# Shaping a minibinder to a DUF3775 protein

The binder covers a surface of helices and loops on its target, a DUF3775 domain-containing protein from Verrucomicrobiae. One part of this surface mixes aromatic and acidic side chains, while another places arginines beside nonpolar residues. All structures and binding effects described here are computed, not measured.

Target sequence: MDLPFKILNLEQIAEIGLLTDATRAHYARHSESGFHSADNQNDPGPPEAERKRNEAINDLSLEARQELIALYFFGRRIDRNPRYWNSDLRTALTQLNNPNVLDTDNLHDYLKLALKAFGITY

Starting sequence of the 93-residue binder: SEAQELLKKAKKYYYKVKYSGGKDKQSLAKFVLYADMALKELPKEEAAAVRKELSGIDLKQLKKYAKAVAKKQKKEAEAQGMEDPELDEMLEN

Co-folded model of the target and the binder:
């Protein structure tokens, strides 16, 4: 089966997904402390995984970013039918300037679900 | 416990707001809703300690805003035939 995306590649998807998982793991460690714990006072800012995740997304061309957002929207569908792919591409186009559109802990899971519906597993 | 899981989520989003310098409004909404839920489920003594740690934040005032943000996002997801379990959890209570 041909891949539904033309510019985005599987290495970029995997990298962004794994960095999302690492970001989630970092915040899980911090949630075991109090709101104002000493460990937070020594933290120099967002975790490296989050910075790298955001950089990897920002390094995507606009077309690749659109495809990533569309893949995420597709993965969130209850009925992940490939007939909806062009609709998700159009919706993703309206979200290119939304910095929060991909901000979810479950991004990697949704990307995998979407790829599975196109017959792709990694 | 359910209360401790809600508190962990509240702490997560508190840190995301802190690291954004207060600019991450989606995380702010999630923090407020999970914190409110946790305070309702925690034992009295633990809830008091959390309220003391968060004494500079008016959670009641922010709750209206946070619910409006979450309801809008849920409505948008439903219109597209999409699921969002976190939104369902936050709006259930």
């Amino acid at each position: 089966m041909d891949l539904p995306f033309k510019i985005l590649n599987l290495e970029q998807i995997a990298e962004i997904g794994l960095l999302t998982d690492a970001t989630r793991a970092h915040y899980a460690r911090h949630s075991e402390s109090g709101f104002h714990s000493a460990d937070n006072q020594n933290d120099p800012g967002p975790p490296e995984a989050e910075r790298k995740r955001n950089e990897a997304i920002n390094d995507l061309s606009l077309e690749a970013r659109q495809e990533l957002i569309a893949l995420y929207f597709f993965g969130r569908r209850i009925d992940r039918n490939p007939r909806y792919w062009n609709s998700d591409l159009r919706t993703a186009l309206t979200q290119l300037n939304n910095p929060n559109v991909l901000d979810t802990d479950n991004l990697h899971d949704y990307l995998k679900l979407a790829l599975k519906a196109f017959g792709i597993t990694y | 416990s359910e209360a401790q899981e809600l508190l962990k989520k509240a702490k997560k989003y508190y840190y995301k707001v802190k690291y954004s310098g207060g600019k991450d409004k989606q995380s702010l909404a999630k923090f407020v809703l999970y914190a409110d839920m946790a305070l309702k489920e925690l034992p009295k003594e633990e809830a008091a300690a959390v309220r003391k740690e968060l004494s500079g934040i008016d959670l009641k005032q922010l709750k209206k805003y946070a619910k409006a943000v979450a309801k809008k996002q849920k409505k948008e997801a439903e219109a597209q035939g999409m699921e969002d379990p976190e939104l369902d959890e936050m709006l259930e209570n």

Each variant is compared with the parent sequence, the best design up to that point.

## 1. Positions 14 and 19

If tyrosine 14 to leucine and tyrosine 19 to leucine are introduced, the binder is predicted to bind worse. In the parent, Tyr14 rests on target Phe35, while Tyr19 lies against target Tyr27, Gly45 and Pro46 and hydrogen-bonds to Asp43. Leucine offers neither ring nor hydroxyl, but the variant cannot be placed reliably, so the cause is uncertain.

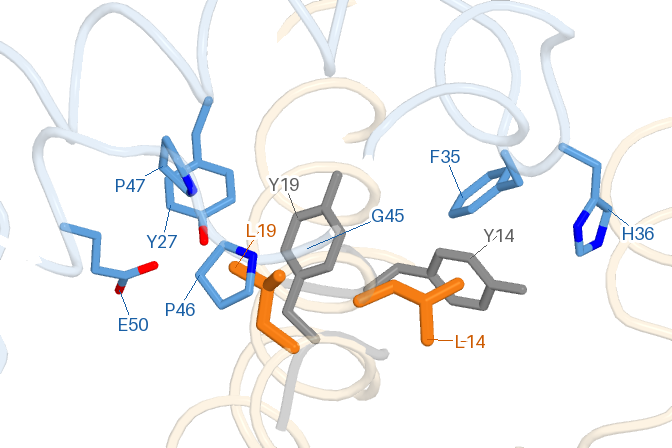
Leucines 14 and 19, overlaid on the parent's pose near target Tyr27, Phe35 and Pro46, with old side chains gray, new ones orange and target residues blue. Each close-up shows one of several predicted models, with close polar atoms joined by dashes; the discussion ignores those that don't recur across predictions.

## 2. Positions 19, 26 and 31

If tyrosine 19 to histidine, glutamine 26 to valine and phenylalanine 31 to lysine are applied, binding is expected to go down. Binder Gln26 originally touches target Asn100, and binder Phe31 meets target Phe35. A charge in that nonpolar contact may be costly, but no dependable complex emerges and no replacement can be singled out.

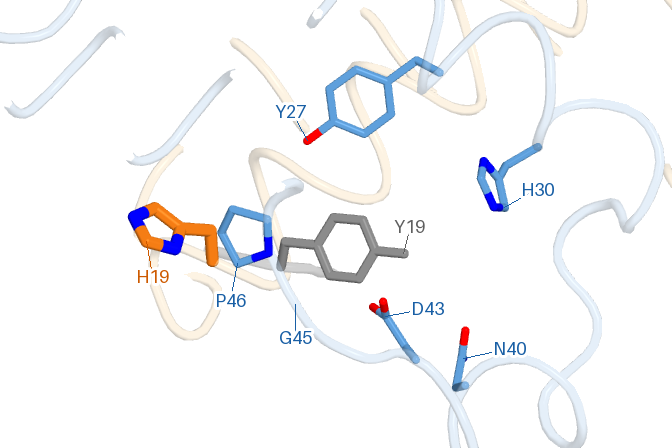
Tyrosine 19 to histidine, near target Tyr27, Asp43 and Pro46.

## 3. Positions 10 and 84

Taken together, alanine 10 to phenylalanine and aspartate 84 to tyrosine appear to disfavor modelled binding. Binder Ala10 only grazes target Phe35, while binder Asp84 forms a salt bridge with target Arg76 that neutral tyrosine cannot reproduce. The variant's own contacts remain unresolved.

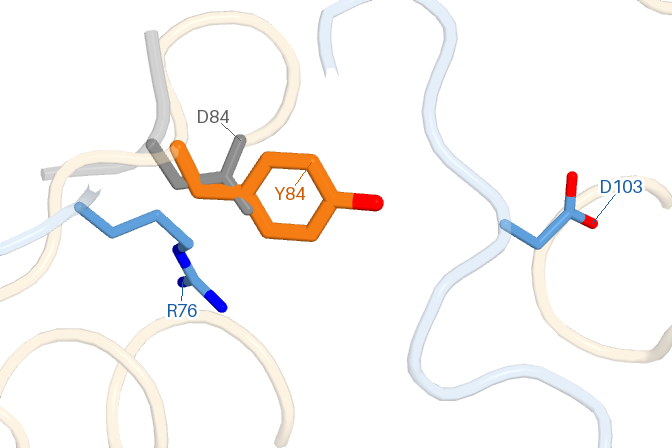
Aspartate 84 to tyrosine, overlaid on the parent's pose with target Arg76 and Asp103.

## 4. Position 10

Set against the parent sequence, the alanine 10 to phenylalanine variant has inferior predicted binding. This replacement is therefore unfavorable even with binder Asp84 intact. A ring may crowd the packing around target Phe35, although there is no trustworthy geometry to confirm it.

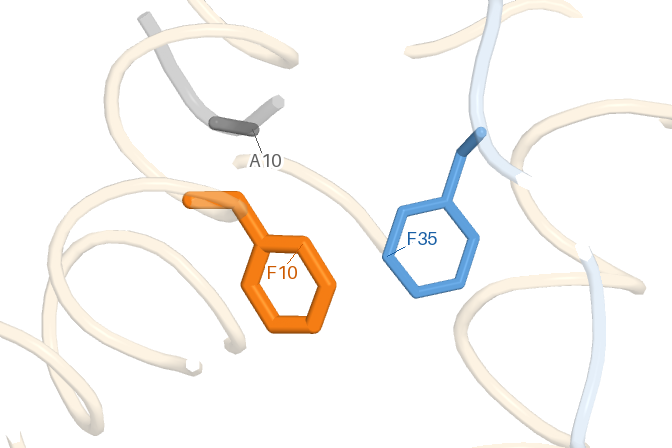
Alanine 10 to phenylalanine, beside target Phe35.

## 5. Positions 11 and 83

Lysine 11 to isoleucine with glutamate 83 to arginine is predicted to leave binding about unchanged. Binder Ile11 loses lysine's hydrogen bond to the target Ser33 backbone, but touches Gly34 as well as Ser31 and Phe35. Binder position 83 trades a backbone hydrogen bond with target Arg76 for packing against Ile78. Gains and losses may cancel, and the parent stays.

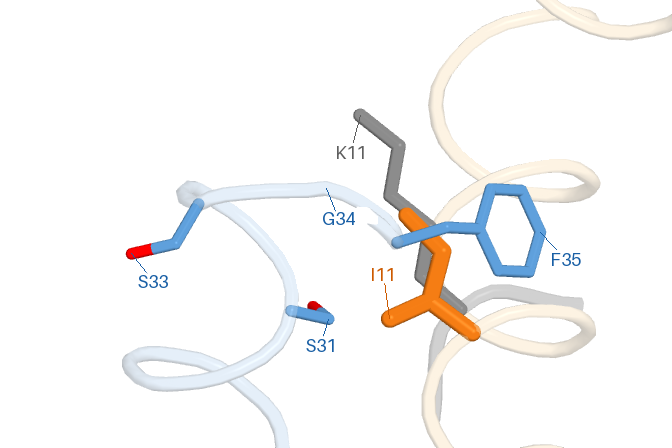
Lysine 11 to isoleucine, with target Ser31, Ser33, Gly34 and Phe35.

## 6. Positions 7 and 77

If leucine 7 to tyrosine and alanine 77 to glutamate are introduced, the binder is expected to bind worse. In the parent, Leu7 leans on target Phe35 and Ala77 skims target Arg76. Glutamate might seem a natural partner for that arginine, but without a reliable complex, contacts cannot explain the result.

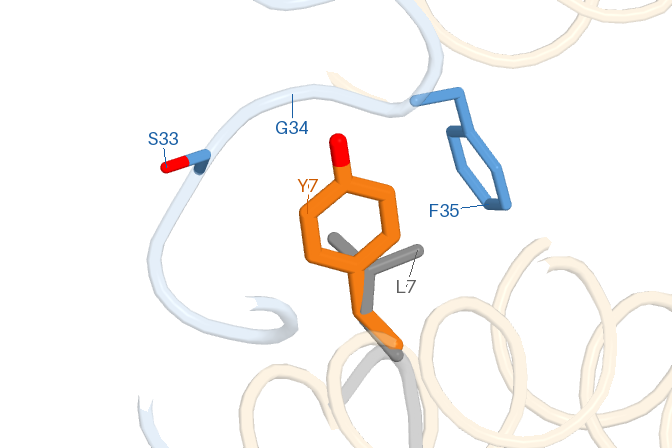
Leucine 7 to tyrosine, overlaid on the parent's pose near target Ser33, Gly34 and Phe35.

## 7. Positions 11 and 19

If lysine 11 to methionine and tyrosine 19 to serine are applied, predicted binding goes down. Methionine cannot donate lysine's hydrogen bond to target Ser33, and serine is probably too small to cover target Tyr27 and Pro46. Either loss could matter, though the variant's placement is uncertain.

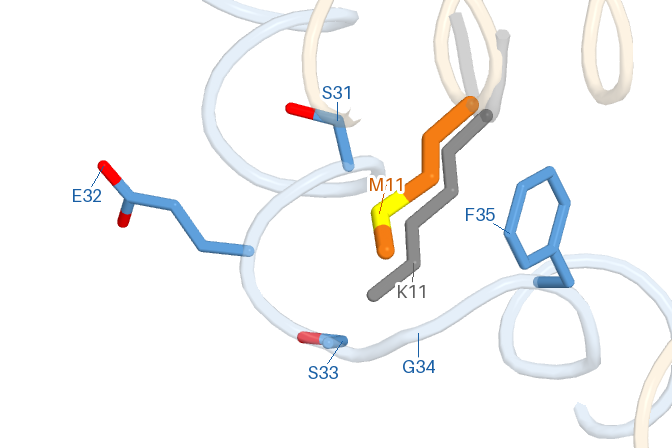
Lysine 11 to methionine, alongside target Ser31 through Phe35.

## 8. Positions 27 and 82

As a pair, serine 27 to methionine and methionine 82 to tryptophan appear to favor modelled binding strongly. Binder Met27 lies against target Asp103, which serine scarcely reaches. Binder Trp82 keeps the contacts with target Phe73, Arg76 and Arg77 and adds a hydrogen bond to the Phe73 backbone. Its indole plausibly suits this patch by combining a broad face with an NH donor, though the pair shares the credit. Both replacements enter the parent sequence.

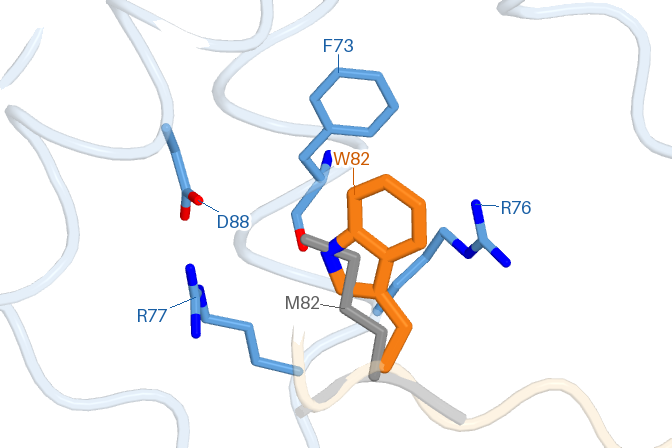
Methionine 82 to tryptophan, among target Phe73, Arg76 and Arg77.

## 9. Positions 42 and 53

Against the new parent, the variant with leucine 42 to phenylalanine and glutamate 53 to tryptophan has far inferior predicted binding. Binder position 42 makes no lasting target contact, and Trp53 meets target Phe35 as glutamate does. Elsewhere some contacts form, but binder Lys12, Tyr14 and Tyr15 lose their packing against target Asp105, Phe35 and Tyr27, respectively. The added bulk may shift the binder's first helix.

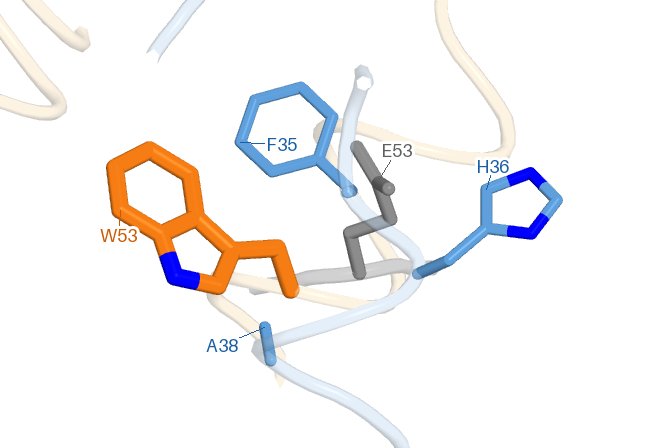
Glutamate 53 to tryptophan, near target Phe35, His36 and Ala38.

## 10. Positions 11, 15 and 79

Lysine 11 to threonine, tyrosine 15 to leucine and alanine 79 to lysine are together predicted to strengthen binding. Binder Thr11 still touches target Ser31 and Gly34, though no longer Phe35. Binder Leu15 keeps target Tyr27 and His30 and adds Ala38. Both positions give up hydrogen bonds to the target backbone, suggesting that compact packing can suffice here. Binder Lys79 has no persistent target partner. All three are carried forward.

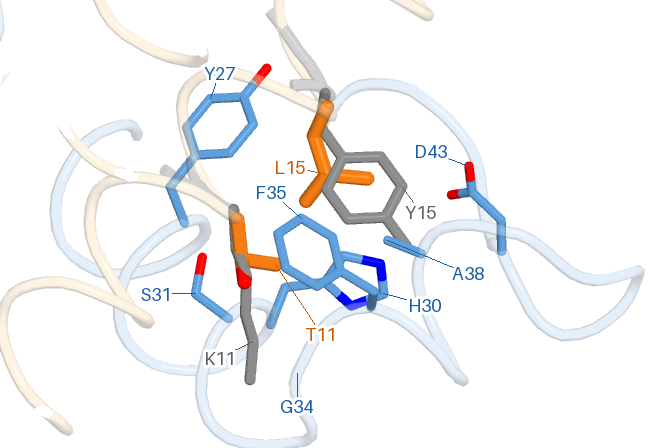
Tyrosine 15 to leucine and lysine 11 to threonine, with target Tyr27, His30, Ser31, Gly34 and Ala38.

## 11. Position 19

If tyrosine 19 to histidine is introduced alone, the binder is predicted to bind better. Histidine preserves the packing against target Tyr27, Asp43, Gly45 and Pro46, and hydrogen-bonds to Tyr27 as well as Asp43. Binder Lys16 also switches its salt bridge from target Glu50 to Asp105. The small polar ring seems a closer match, so variant 2 may have suffered from its other replacements or its different parent. His19 is retained.

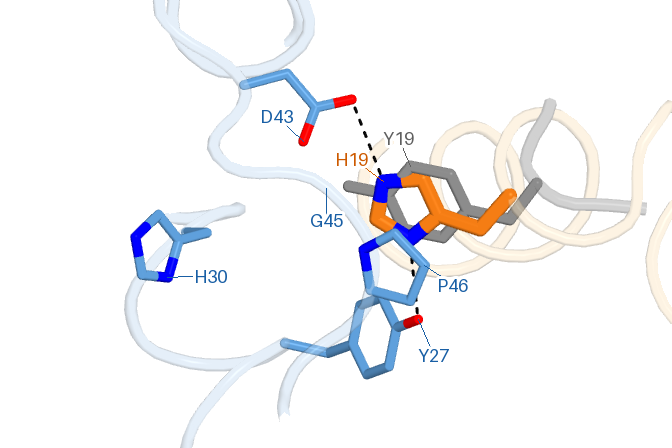
Tyrosine 19 to histidine, among target Tyr27, Asp43, Gly45 and Pro46.

## 12. Positions 24 and 82

If aspartate 24 to leucine and tryptophan 82 to phenylalanine are applied, binding is expected to fall. Binder Leu24 removes a negative charge near target Asp103 and touches Asn100. Binder Phe82 keeps tryptophan's packing partners but cannot hydrogen-bond to the target Phe73 backbone. That loss may outweigh any relief of repulsion, although leucine could also contribute.

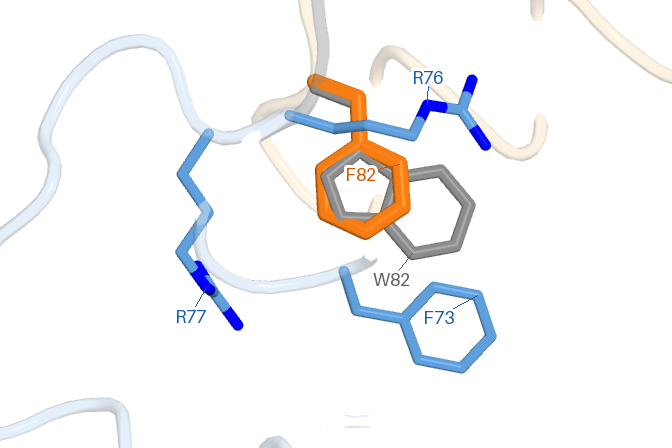
Tryptophan 82 to phenylalanine, with target Phe73, Arg76 and Arg77.

## 13. Positions 10, 19 and 24

Taken together, alanine 10 to phenylalanine, histidine 19 to arginine and aspartate 24 to threonine appear to disfavor modelled binding sharply. Binder Arg19 forms a salt bridge with target Asp43 and a hydrogen bond to His26, but leaves Tyr27 and Pro46. Binder Thr24 touches target Asn100, and binder Phe10 meets target Phe35. Since Phe10 is unfavorable by itself in variant 4, the decline cannot be assigned to arginine alone.

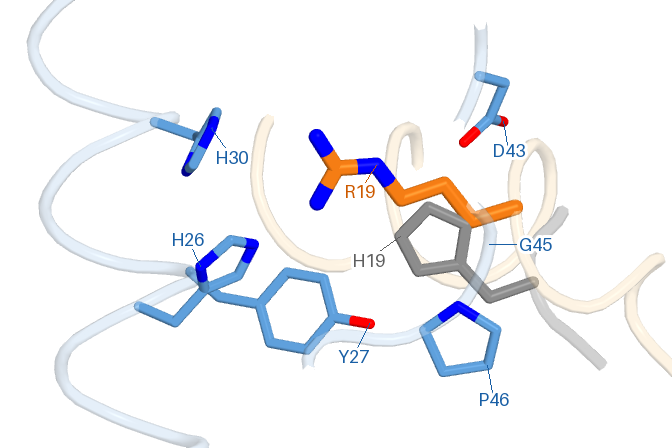
Histidine 19 to arginine, near target His26, Tyr27, Asp43 and Pro46.

## 14. Positions 19 and 82

Compared with the parent sequence, the variant with histidine 19 to alanine and tryptophan 82 to leucine shows greatly inferior computed binding. Binder Ala19 reaches only target Pro46, giving up the hydrogen bonds to Tyr27 and Asp43. Binder Leu82 retains its neighbors but loses the bond to target Phe73. Both sites lose a ring that packs and hydrogen-bonds at once, which may account for the large drop.

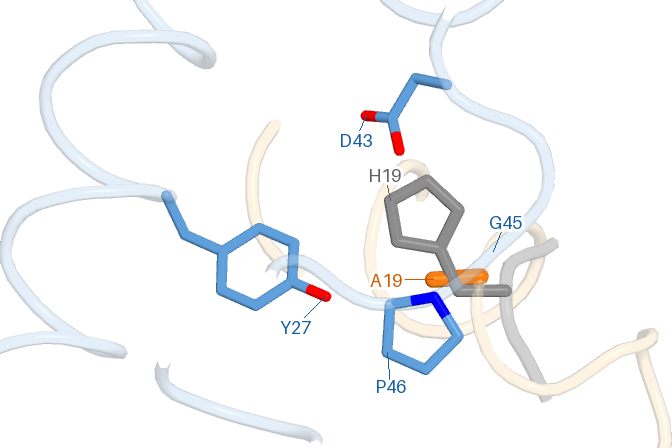
Histidine 19 to alanine, with target Tyr27, Asp43, Gly45 and Pro46.

## 15. Positions 14 and 18

Tyrosine 14 to lysine with lysine 18 to glycine is predicted to weaken binding greatly. Binder Lys14 still rests on target Phe35 and Ala38. Glycine, however, forfeits binder Lys18's salt bridge with target Asp43 and its hydrogen bonds to Asn40 and the Ala38 backbone. This lost network is a likely contributor, and glycine may also loosen the helix.

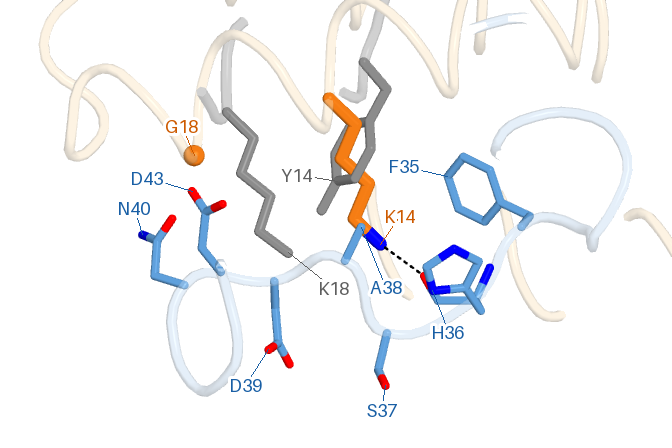
Tyrosine 14 to lysine and lysine 18 to glycine, near target Phe35, Ala38, Asn40 and Asp43.

## 16. Positions 24 and 27

If aspartate 24 to asparagine and methionine 27 to isoleucine are introduced, the binder is expected to bind better. Binder Asp24 holds a negative charge close to target Asp103, whereas the similarly shaped, neutral Asn24 hydrogen-bonds to it and touches target Asn100. Binder Ile27 makes less contact with Asp103 than methionine does. Turning repulsion into a hydrogen bond is a plausible explanation, though neither replacement is tested alone. Both are kept.

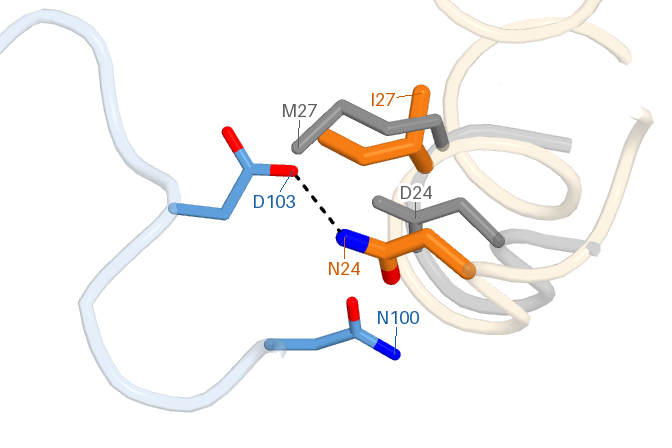
Aspartate 24 to asparagine and methionine 27 to isoleucine, with target Asn100 and Asp103.

## 17. Position 12

If lysine 12 to isoleucine is applied, predicted binding stays roughly flat. Isoleucine loses the salt bridge with target Asp105, remains against Tyr27 and adds contact with Ser31. The new packing may offset the lost charge pair, and the parent keeps Lys12.

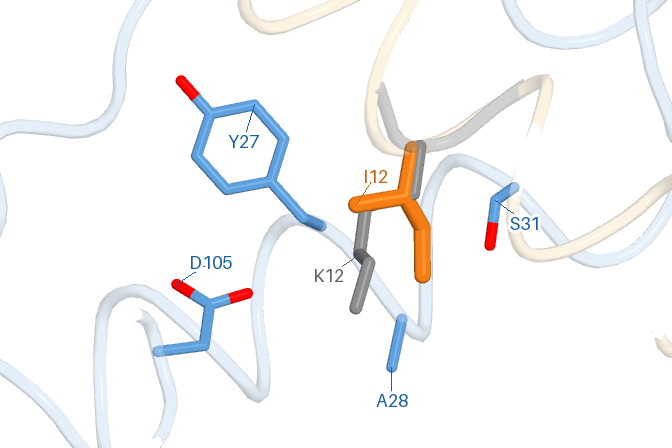
Lysine 12 to isoleucine, near target Tyr27, Ser31 and Asp105.

## What the target asks of a binder

The best design overall is variant 16, predicted to bind far better than the start. It carries the replacements Thr11, Leu15, His19, Asn24, Ile27, Lys79 and Trp82.

Final sequence: SEAQELLKKATKYYLKVKHSGGKNKQILAKFVLYADMALKELPKEEAAAVRKELSGIDLKQLKKYAKAVAKKQKKEAEKQGWEDPELDEMLEN

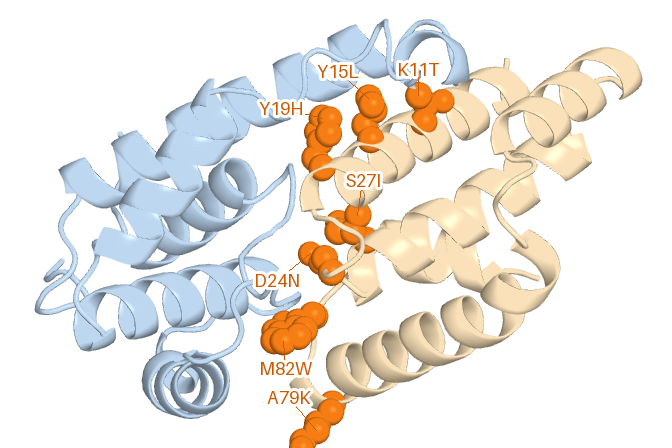
The final complex, with the target pale blue, the binder pale orange and side chains that differ from the start as orange spheres.

The predictions favor rings that both pack and hydrogen-bond: histidine at binder position 19, facing target Tyr27 and Asp43, and apparently tryptophan at 82, facing target Phe73, Arg76 and Arg77. Beside Trp82, the binder's backbone bonds to target Arg76 through Ile78, and binder Asp84 pairs with Arg76. The favored designs also answer the target's acids, with lysine at binder position 18 for Asp43 and a neutral amide at 24 for Asp103. The evidence for positions 18, 24, 82 and 84 comes only from combined replacements.

Target Phe35 is enclosed by binder Leu7, Ala10, Tyr14, Phe31, Val50, Glu53 and Leu54, a mostly nonpolar pocket that the predictions favor leaving intact. Nearby, modest side chains serve at binder positions 11 and 15, and position 12 tolerates losing its charge. The predictions argue against added bulk or positive charge around Phe35, against giving up the polar rings at 19 and 82, and against removing the side chain at 18.